# Sequence changes in a nanobody against an Akkermansia DUF177 domain-containing protein

Target, the DUF177 domain-containing protein: MKRLLVELENLPEAGKKYSGELDSEIFGIDDEEVTSIGPLAFDLHVQRFENELFVRGNISAPFKFRCVRCLGYFDYVVEVCDFAASFQIDSQNVVDVSDSLREEIVLDFPAYPKCADGGMENDCMAKTPYFGVDKEGGTGVNSSAPIRNSGVWDALNELGDHH

Starting nanobody (VHH): QWQLVESGGGLVQAGGSLRLSCTASGRSFSSSSMGWYRQTAGNEREWVAYINPGGITLYADSVKGRFTISRDNAKNTVYLQMNSLKPEDTAVYYCAALGRRPTGGGSQPYVDSWGQGTPVTVSS

Predicted structure:
Amino acid sequence: MKRLLVELENLPEAGKKYSGELDSEIFGIDDEEVTSIGPLAFDLHVQRFENELFVRGNISAPFKFRCVRCLGYFDYVVEVCDFAASFQIDSQNVVDVSDSLREEIVLDFPAYPKCADGGMENDCMAKTPYFGVDKEGGTGVNSSAPIRNSGVWDALNELGDHH
Amino acid sequence: QWQLVESGGGLVQAGGSLRLSCTASGRSFSSSSMGWYRQTAGNEREWVAYINPGGITLYADSVKGRFTISRDNAKNTVYLQMNSLKPEDTAVYYCAALGRRPTGGGSQPYVDSWGQGTPVTVSS
């Protein structure tokens, strides 16, 4: 399985660009609720400062998730446009950053996937009358549309001075 | 304030089974992603399994099909059921809470808390 390895000995002082893909097997998926449908794509800049390696850039991977409401499947691309990570350098000559890329992507998995997470509304998914969606999973017709009403997460992003 | 306590390790014959538990105290366990890692002497900790708040599970290739991670949010506990154990599974097993910390360009994944570890020895 291909991994993204950064060799420290020949790393330029200004850093180096790494672009490519990792095989989806890196995700270790063994669950009926999610399937990887493409590789982990990355476009990163890597730079060493003293005893730390800094990695930043874009990563993404496409998945198919099972909707918790209708049990159908929808496509969902996890994309992180401001990925940032740092690695401690002790005595090693090589840093394997692959696990950090995997972890960033999987931390962005929706906890309770729903068809609306994949974009275009799918009215039949939001209206499963015999599963108690109105009482148990949500409130009927209203509305997923106001879901992105500025959750705490969105507010934290604005305050956090993201890049 | 966030504390993890592992238990369930021990000595077992190859082919046997163990179930590890990790009980969390402190803040919102049910919204946290959790993982198991393991470490042998002289080596770095390696990832073993991951579970997100909604129950989606991921496994390292070396344990896929043999180990099962699960969680009980009512008890603030994550489990690792280890079946078909091999001598190569001998290690200290650590429970971890995964979080994100702000950085200059955003937030990055990190282990927010580690447990103390529970040793597992698999004899041939």
């Amino acid at each position: 399985m291909k991994r993204l390895l950064v060799e420290l000995e020949n790393l330029p002082e200004a850093g180096k660009k790494y672009s490519g893909e990792l095989d989806s097997e890196i995700f270790g998926i063994d669950d009926e609720e999610v399937t990887s449908i493409g590789p982990l794509a990355f476009d990163l800049h890597v730079q060493r400062f003293e005893n730390e390696l800094f990695v930043r850039g874009n990563i993404s991977a496409p998945f198919k998730f099972r909707c918790v409401r209708c049990l159908g499947y929808f496509d969902y691309v996890v994309e992180v446009c401001d990925f940032a990570a740092s690695f401690q350098i002790d005595s090693q000559n090589v840093v394997d950053v692959s696990d950090s890329l995997r972890e960033e992507i999987v931390l962005d998995f929706p906890a309770y996937p729903k068809c609306a997470d994949g974009g275009m509304e799918n009215d039949c998914m939001a209206k499963t009358p015999y599963f108690g969606v109105d009482k148990e999973g949500g409130t009927g017709v209203n509305s997923s549309a106001p879901i992105r009403n500025s959750g705490v997460w969105d507010a934290l992003n604005e305050l956090g001075d993201h890049h | 304030q966030w504390q993890l306590v592992e238990s369930g390790g021990g000595l077992v014959q190859a082919g046997g089974s163990l179930r590890l538990s990790c009980t969390a105290s402190g803040r919102s366990f049910s919204s946290s992603s959790m993982g198991w890692y393991r470490q042998t002497a002289g080596n770095e900790r390696e990832w073993v399994a991951y579970i997100n708040p909604g129950g989606i599970t991921l496994y390292a290739d070396s344990v896929k099909g043999r180990f099962t991670i699960s969680r009980d949010n009512a008890k603030n506990t994550v489990y690792l059921q280890m079946n078909s154990l091999k001598p190569e599974d001998t290690a200290v097993y650590y429970c971890a809470a995964l979080g994100r910390r702000p950085t200059g360009g955003g937030s990055q994944p990190y282990v927010d808390s580690w447990g103390q570890g529970t040793p597992v020895t698999v004899s041939s």

The site combines an acidic loop around target D30 and D31 with a helix that presents hydrophobic V106 and L107 among acidic E103, E104 and D108. Target F65 and the loop from F109 to P113 add nonpolar surface. Residues are numbered sequentially along each chain, not by an antibody scheme.

Both the structures and the effects of the swaps are inferred by computation rather than measured. Each candidate is built on and compared with the template, the best design up to that point.

## 1. G105S

Binder G105, in CDR3, only grazes target D82. The swap to serine is predicted to be harmless, and the template stays as it is. S105 keeps the same marginal contact, so the added hydroxyl apparently finds little to do.

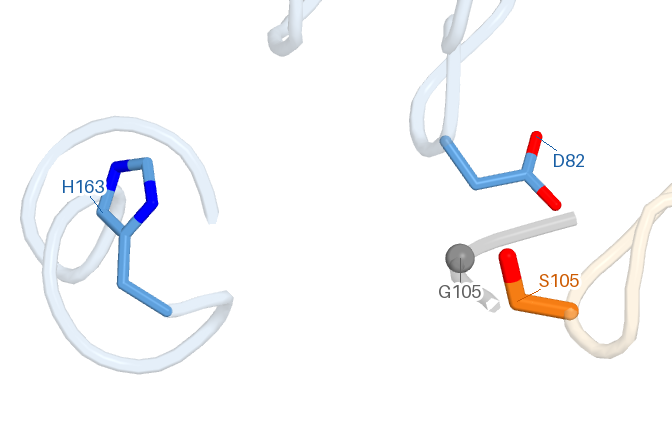
G105S near target D82 and H163, with the old side chain in gray, the new one in orange and target residues in blue. Here and below, any dashes link polar atoms that lie close in one sampled model; a bond that most other predictions lack is treated as absent in the text.

## 2. N52Y

In CDR2, binder N52 lies at the edge of contact with target F109, P110 and A111. Tyrosine here brings a large predicted loss. The candidate cannot be placed reliably on the target, perhaps because the ring is too bulky to fit beside this loop.

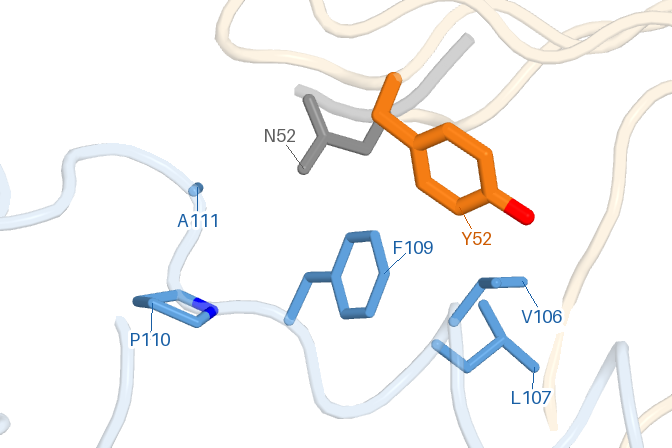
N52Y beside target V106, L107, F109, P110 and A111.

## 3. T57R, Y59K and R100V

In CDR2, binder T57 hydrogen-bonds to target D31, while binder Y59 pairs backbones with target G28 and rests against D30. In CDR3, R100 forms salt bridges with target E104 and D108 and contacts L107. Together the swaps are predicted to be neutral, and none is kept.

The pose shifts. Binder R57 and K59 form salt bridges with target D31 and D30, respectively, but V100 retains only the contact with target L107, and binder K64 loses its hold on the acidic loop. The new charge pairs may simply offset those lost on the helix.

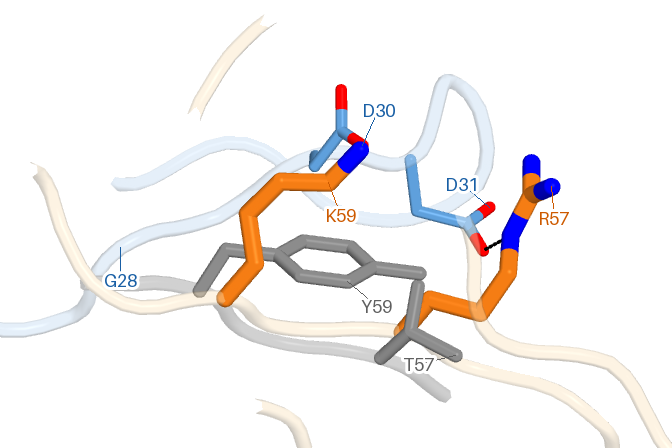
T57R and Y59K with target G28, D30 and D31.

## 4. P109L

Binder P109, in CDR3, sits against E103, E104 and L107 of the target helix. Leucine is predicted to be very harmful. No dependable pose emerges, and one possibility is that its longer, branched side chain fits poorly where this template's CDR3 meets the helix.

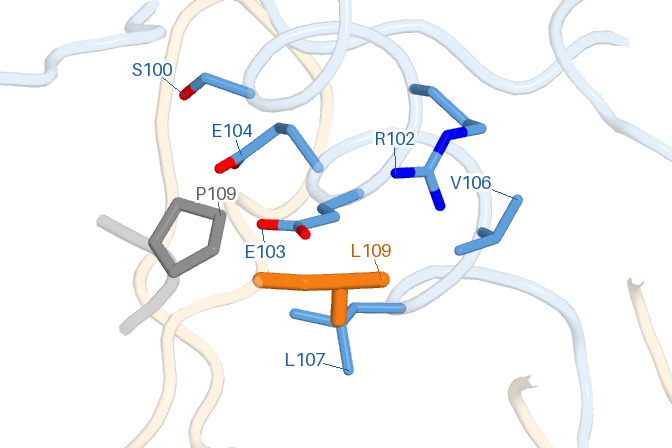
P109L overlaid on the template's pose, near target E103, E104 and L107.

## 5. Y59H

Binder Y59 bonds through its backbone to target G28 and lies against D30. Histidine gives a large predicted gain, and this candidate becomes the template.

H59 preserves those interactions and adds a hydrogen bond to target D30, although binder I56 loses contact with target F109. The smaller ring probably places a hydrogen-bond donor where the aspartate can reach it.

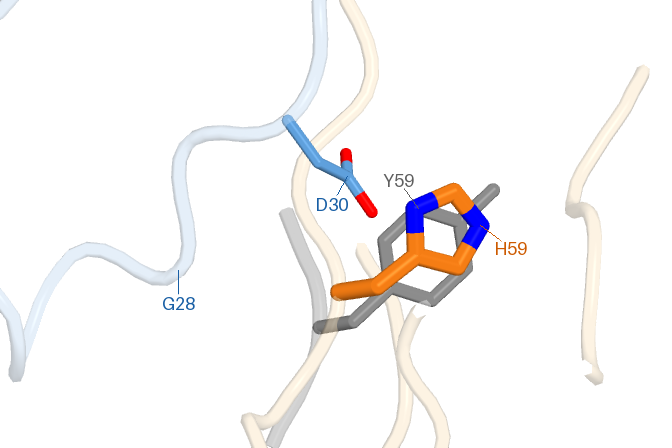
Y59H with target G28 and D30.

## 6. N52D, L58P and G106Y

Binder N52 now hydrogen-bonds to the backbone of target P110, and binder L58 nestles among target G28, I29, V106 and F109. In CDR3, G106 brushes target D82. The combination produces a large predicted loss.

No reliable pose is available to explain it. Proline could distort CDR2 and remove the leucine's packing, while aspartate lacks asparagine's side-chain donor, but the effects cannot be separated.

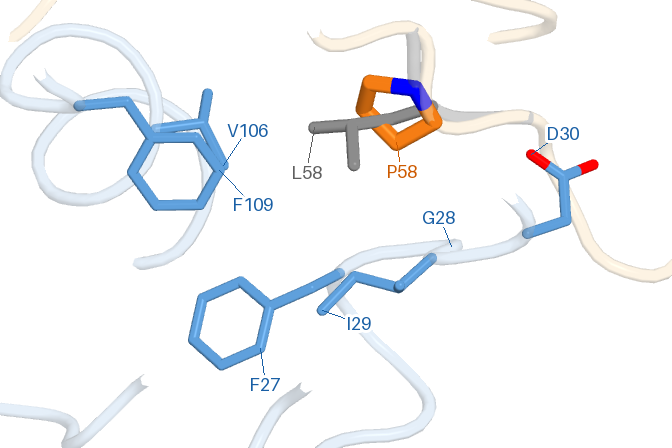
L58P overlaid on the template's pose, among target G28, I29, V106 and F109.

## 7. H59Y, G105S and Q108H

Binder H59 hydrogen-bonds to target D30. In CDR3, G105 is just within reach of target D82, and Q108 lies against target A84 and A85. These swaps are predicted to be harmful.

Y59 lacks the hydrogen bond to target D30, S105 has no consistent contact, and H108 keeps only target A85. Undoing Y59H could be enough to account for the loss, particularly as G105S alone is neutral in candidate 1.

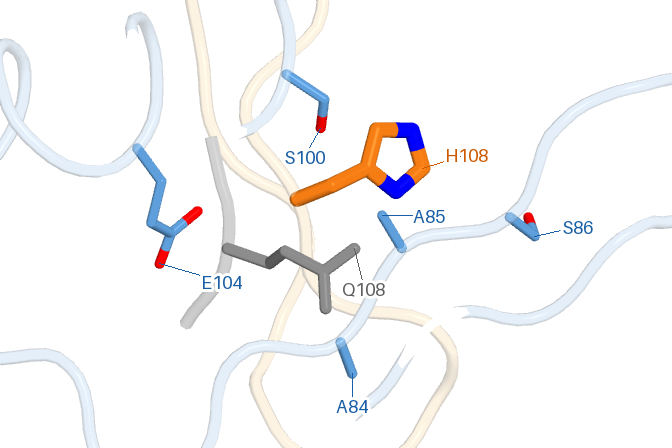
Q108H near target A84, A85, S86, S100 and E104.

## 8. G105Y

Binder G105 has only its glancing contact with target D82. Tyrosine makes little predicted difference, leaving the template unchanged. Y105 leans on target R56, while binder R100 loses contact with target L107. With serine also tolerated, position 105 seems to be peripheral.

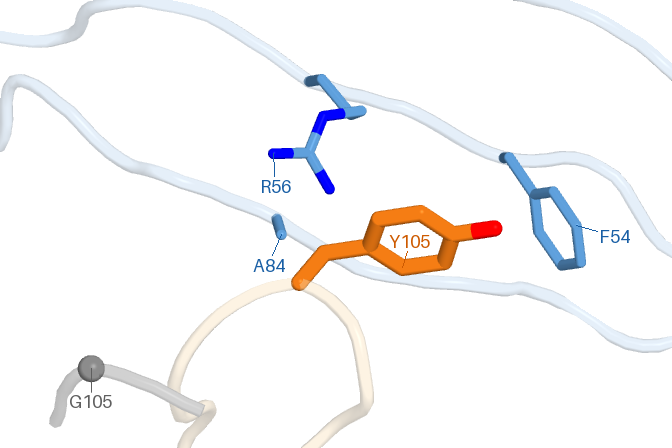
G105Y with target F54, R56 and A84, the template overlaid on the candidate's pose.

## 9. Y50H, G106Y and S107A

In CDR2, binder Y50 presses against target V106 and hydrogen-bonds to its backbone. Binder G106 and S107 lightly touch target D82 and E104, respectively. A large predicted loss follows from swapping all three.

The candidate's placement is uncertain. Histidine may be too short to reach the backbone that tyrosine engages, though the CDR3 swaps could also contribute, and G106Y is shared with candidate 6.

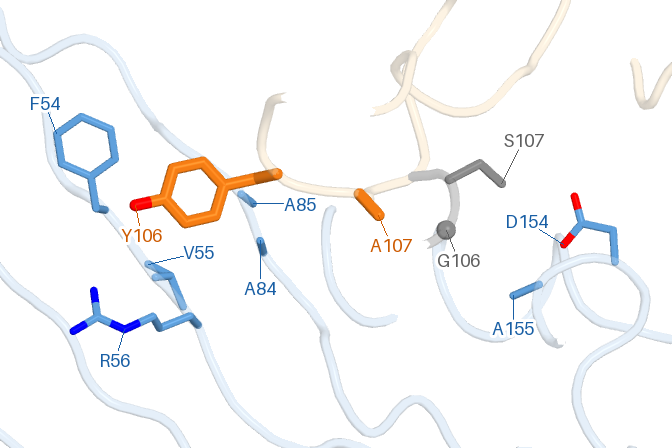
G106Y and S107A overlaid on the template's pose, near target F54, R56, A84 and A85.

## 10. Y50W, G54V and H59K

All three positions are in CDR2: Y50 bonds to the backbone of target V106, G54 skirts target A111 and Y112, and H59 bonds to target D30. The set is predicted to be strongly harmful.

There is no trustworthy pose to inspect. Tryptophan removes the tyrosine hydroxyl, valine restricts a flexible backbone, and lysine replaces a compact donor with a long one. Any of these might matter.

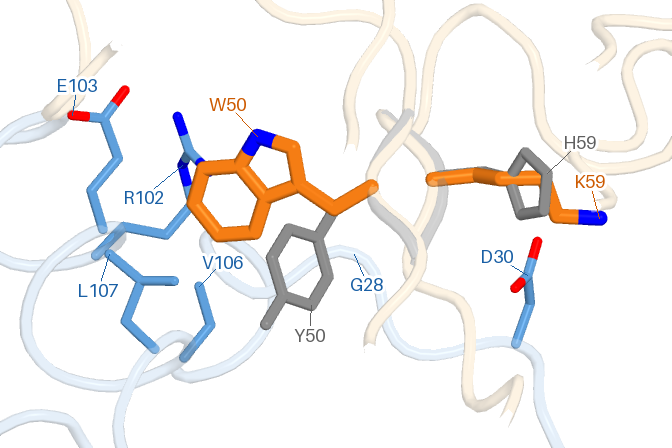
Y50W and H59K overlaid on the template's pose, with target G28, D30, V106 and L107.

## 11. G54M

Binder G54 makes only faint contact with target A111 and Y112. Methionine leads to a predicted loss. The nanobody adopts a different pose, with M54 against target A41, F42, D43, N58, I59 and S60. This suggests that the template's arrangement depends on glycine's small size or backbone freedom, which would also fit the result with valine.

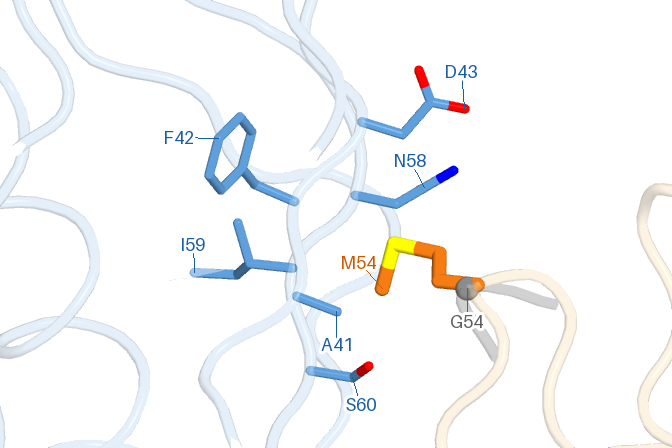
G54M with target A41 to D43 and N58 to S60, the template overlaid on the candidate's pose.

## 12. H59Y, L98R and Q108H

Binder H59 supplies the hydrogen bond to target D30. In CDR3, L98 grazes target L107, and Q108 contacts target A84 and A85. The predicted loss is large.

In a shifted pose, R98 forms a salt bridge with target E103 and meets L107. However, Y59 gives up the bond to target D30, and H108 only skims target E104. Candidate 7 shares H59Y and Q108H but loses less, hinting that L98R is costly here despite its charge pairing.

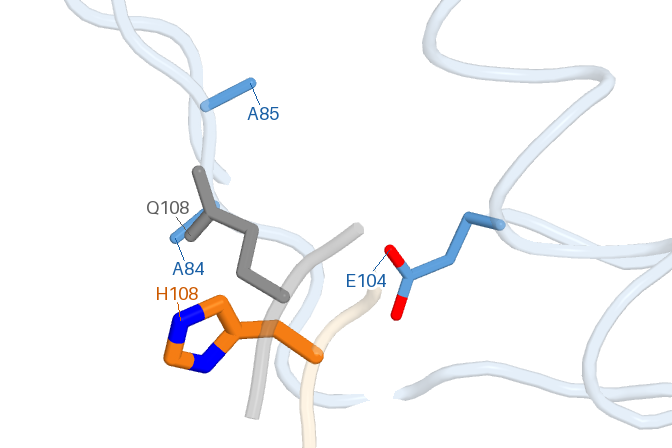
Q108H beside target A84, A85 and E104.

## 13. T103V

Binder T103, in CDR3, has no persistent contact with the target. Valine is predicted to be harmful. V103 settles against target A84, A85 and S86, and binder Q108 gains a hydrogen bond to the backbone of target S86. These added contacts do not explain the loss.

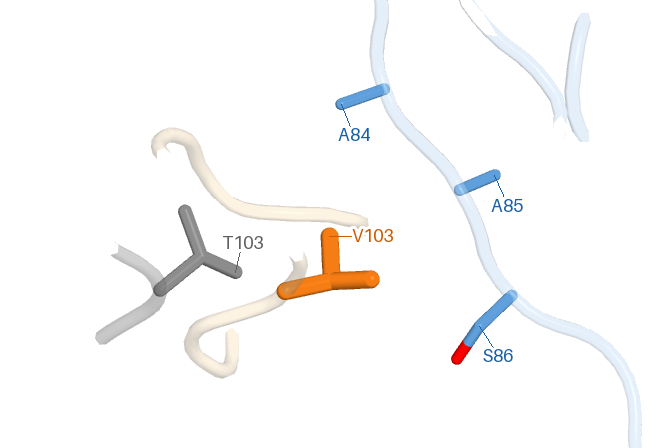
T103V with target A84, A85 and S86, the template overlaid on the candidate's pose.

## 14. T57R, G99S and G105Y

Binder T57 hydrogen-bonds to target D31, while binder G99 and G105 make marginal contacts with target L107 and D82, respectively. The swaps are predicted to be helpful, and all three enter the template.

R57 keeps the backbone hydrogen bond to target D31 and forms a salt bridge with it. S99 still only brushes target L107, and Y105 has no lasting contact. Charge pairing on the acidic loop is the most visible explanation, but T57R is not isolated, and S99 could influence the shape of CDR3.

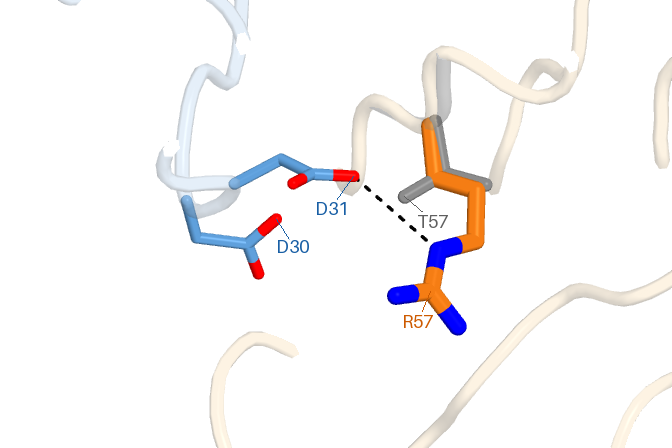
T57R with target D30 and D31.

## 15. L98N, Q108Y and P109N

In the new template, binder L98 and Q108 just reach target L107 and E103, respectively, and binder P109 no longer touches the target consistently. This candidate shows a large predicted loss.

N98 stays marginal, Y108 rests on target A84, and N109 hydrogen-bonds to target E104 and contacts L107. Elsewhere, binder P53 leaves target A111, and binder D61 moves away from the like-charged target E25. The CDR3 swaps may disturb how CDR2 sits, though the contacts give no clear cause.

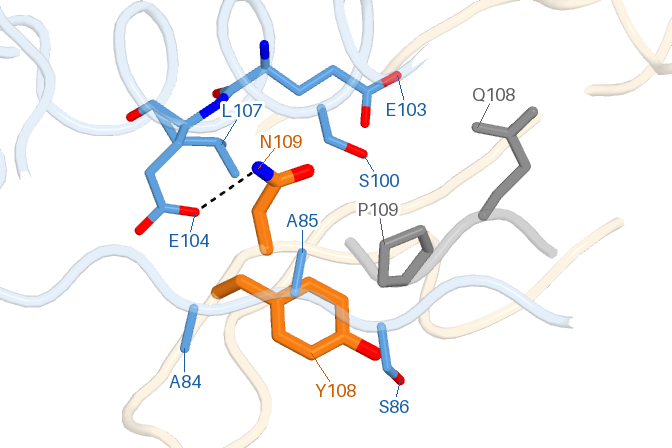
P109N and Q108Y near target A84, E103, E104 and L107, the template overlaid on the candidate's pose.

## 16. R57T, S99G and Q108R

Binder R57 forms the salt bridge with target D31, while binder S99 and Q108 lie at the fringes of target L107 and E103, respectively. The swaps are predicted to be very harmful.

T57 returns to hydrogen bonding without charge pairing, G99 remains marginal, and R108 only grazes target A84, A85, S86 and E104. The two reversions probably surrender the previous gain. Since the sequence differs from candidate 8 only by Q108R, the size of the loss suggests that this arginine adds a cost of its own.

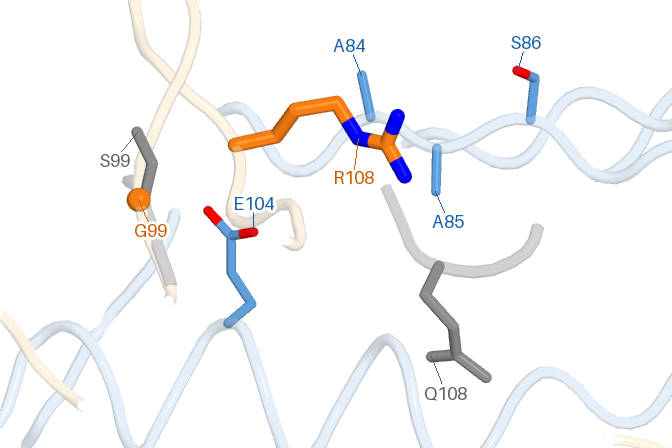
Q108R and S99G with target A84, A85, S86 and E104, the template overlaid on the candidate's pose.

## 17. P109N

Binder P109 lacks a stable target contact in this template. On its own, asparagine is predicted to be harmless, and it is not carried forward.

N109 lightly touches target A85, S100 and E103. Nearby, binder Y105 meets target Q88, binder S107 meets target D99, and the backbone of binder G106 bonds to target S100, all without net benefit. The loss in candidate 15 therefore probably involves L98N or Q108Y. The contrast with P109L may reflect either the side chain or the different template.

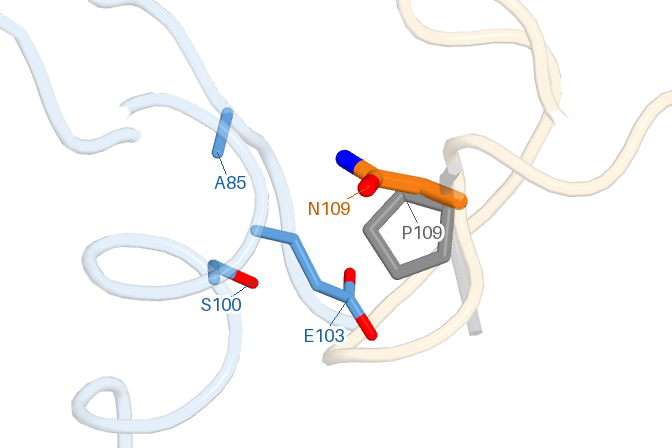
P109N near target A85, S100 and E103.

## 18. T103V

Binder T103 remains without a regular target partner in the updated template. Valine again brings a predicted loss. V103 contacts target A84 and A85, which does not account for the result. The same outcome in both templates suggests that the threonine hydroxyl may favor a useful CDR3 conformation.

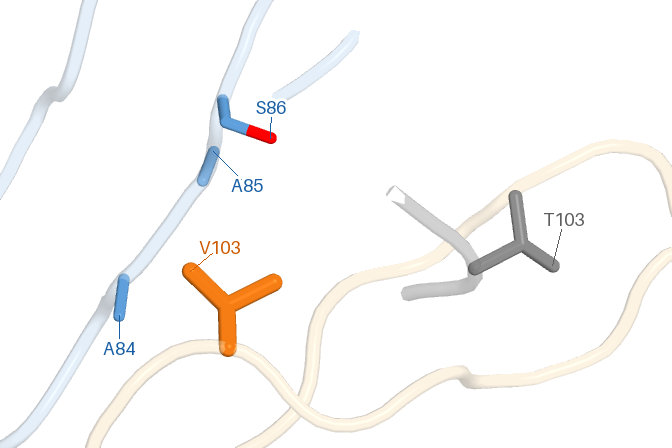
T103V beside target A84, A85 and S86, the template overlaid on the candidate's pose.

## The final design and what the target favors

The best design overall is candidate 14: QWQLVESGGGLVQAGGSLRLSCTASGRSFSSSSMGWYRQTAGNEREWVAYINPGGIRLHADSVKGRFTISRDNAKNTVYLQMNSLKPEDTAVYYCAALSRRPTGYGSQPYVDSWGQGTPVTVSS

It carries T57R, Y59H, G99S and G105Y. The predicted gain over the start is large, and confidence in the modelled interface is moderate.

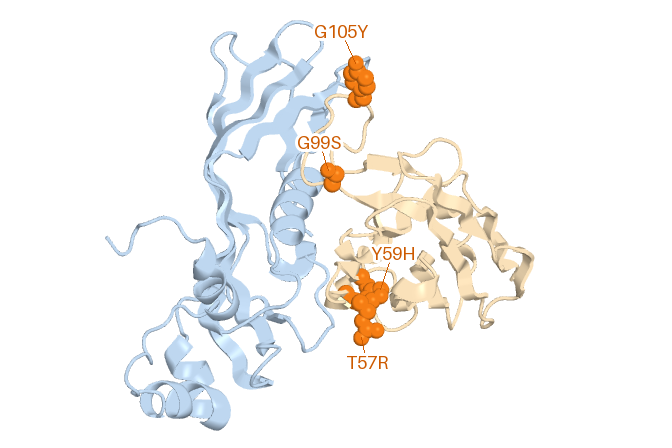
The final complex, with the target in pale blue, the binder in pale orange and side chains that differ from the start as orange spheres.

The predictions favor a CDR2 that complements the target's acidic loop. The clearest preference is histidine at binder position 59, which hydrogen-bonds to target D30 while its backbone pairs with G28. Arginine at binder position 57 suits target D31, although its benefit appears only in combination. Framework K64 also holds this loop.

On the nonpolar surface, the favored design keeps binder Y50 on target V106, P53 on target A111, I56 on target F65, and hydrophobic L58 among target I29, V106 and F109. Compact N52 and G54 appear to help CDR2 fit.

Along the helix, binder R100 pairs its positive charge with target E104 and D108. Aromatic binder residues supply the rest: Y110 covers target E103, E104 and L107, Y37 bonds to target E103, and W47 rests on target R102. These roles come from the modelled contacts and are not tested by single swaps.

Binder position 105 tolerates small and large side chains. The predictions disfavor bulk at binder positions 52 and 54, valine at 103 and, in the starting design, leucine at 109. Swaps at 50, 58, 98, 106 and 108 occur only in losing combinations and warrant caution. Extra CDR3 contact around target A84 and A85 brings no predicted gain, so the preference is for polar and positive partners on the acidic loop with the neighboring hydrophobic packing left intact.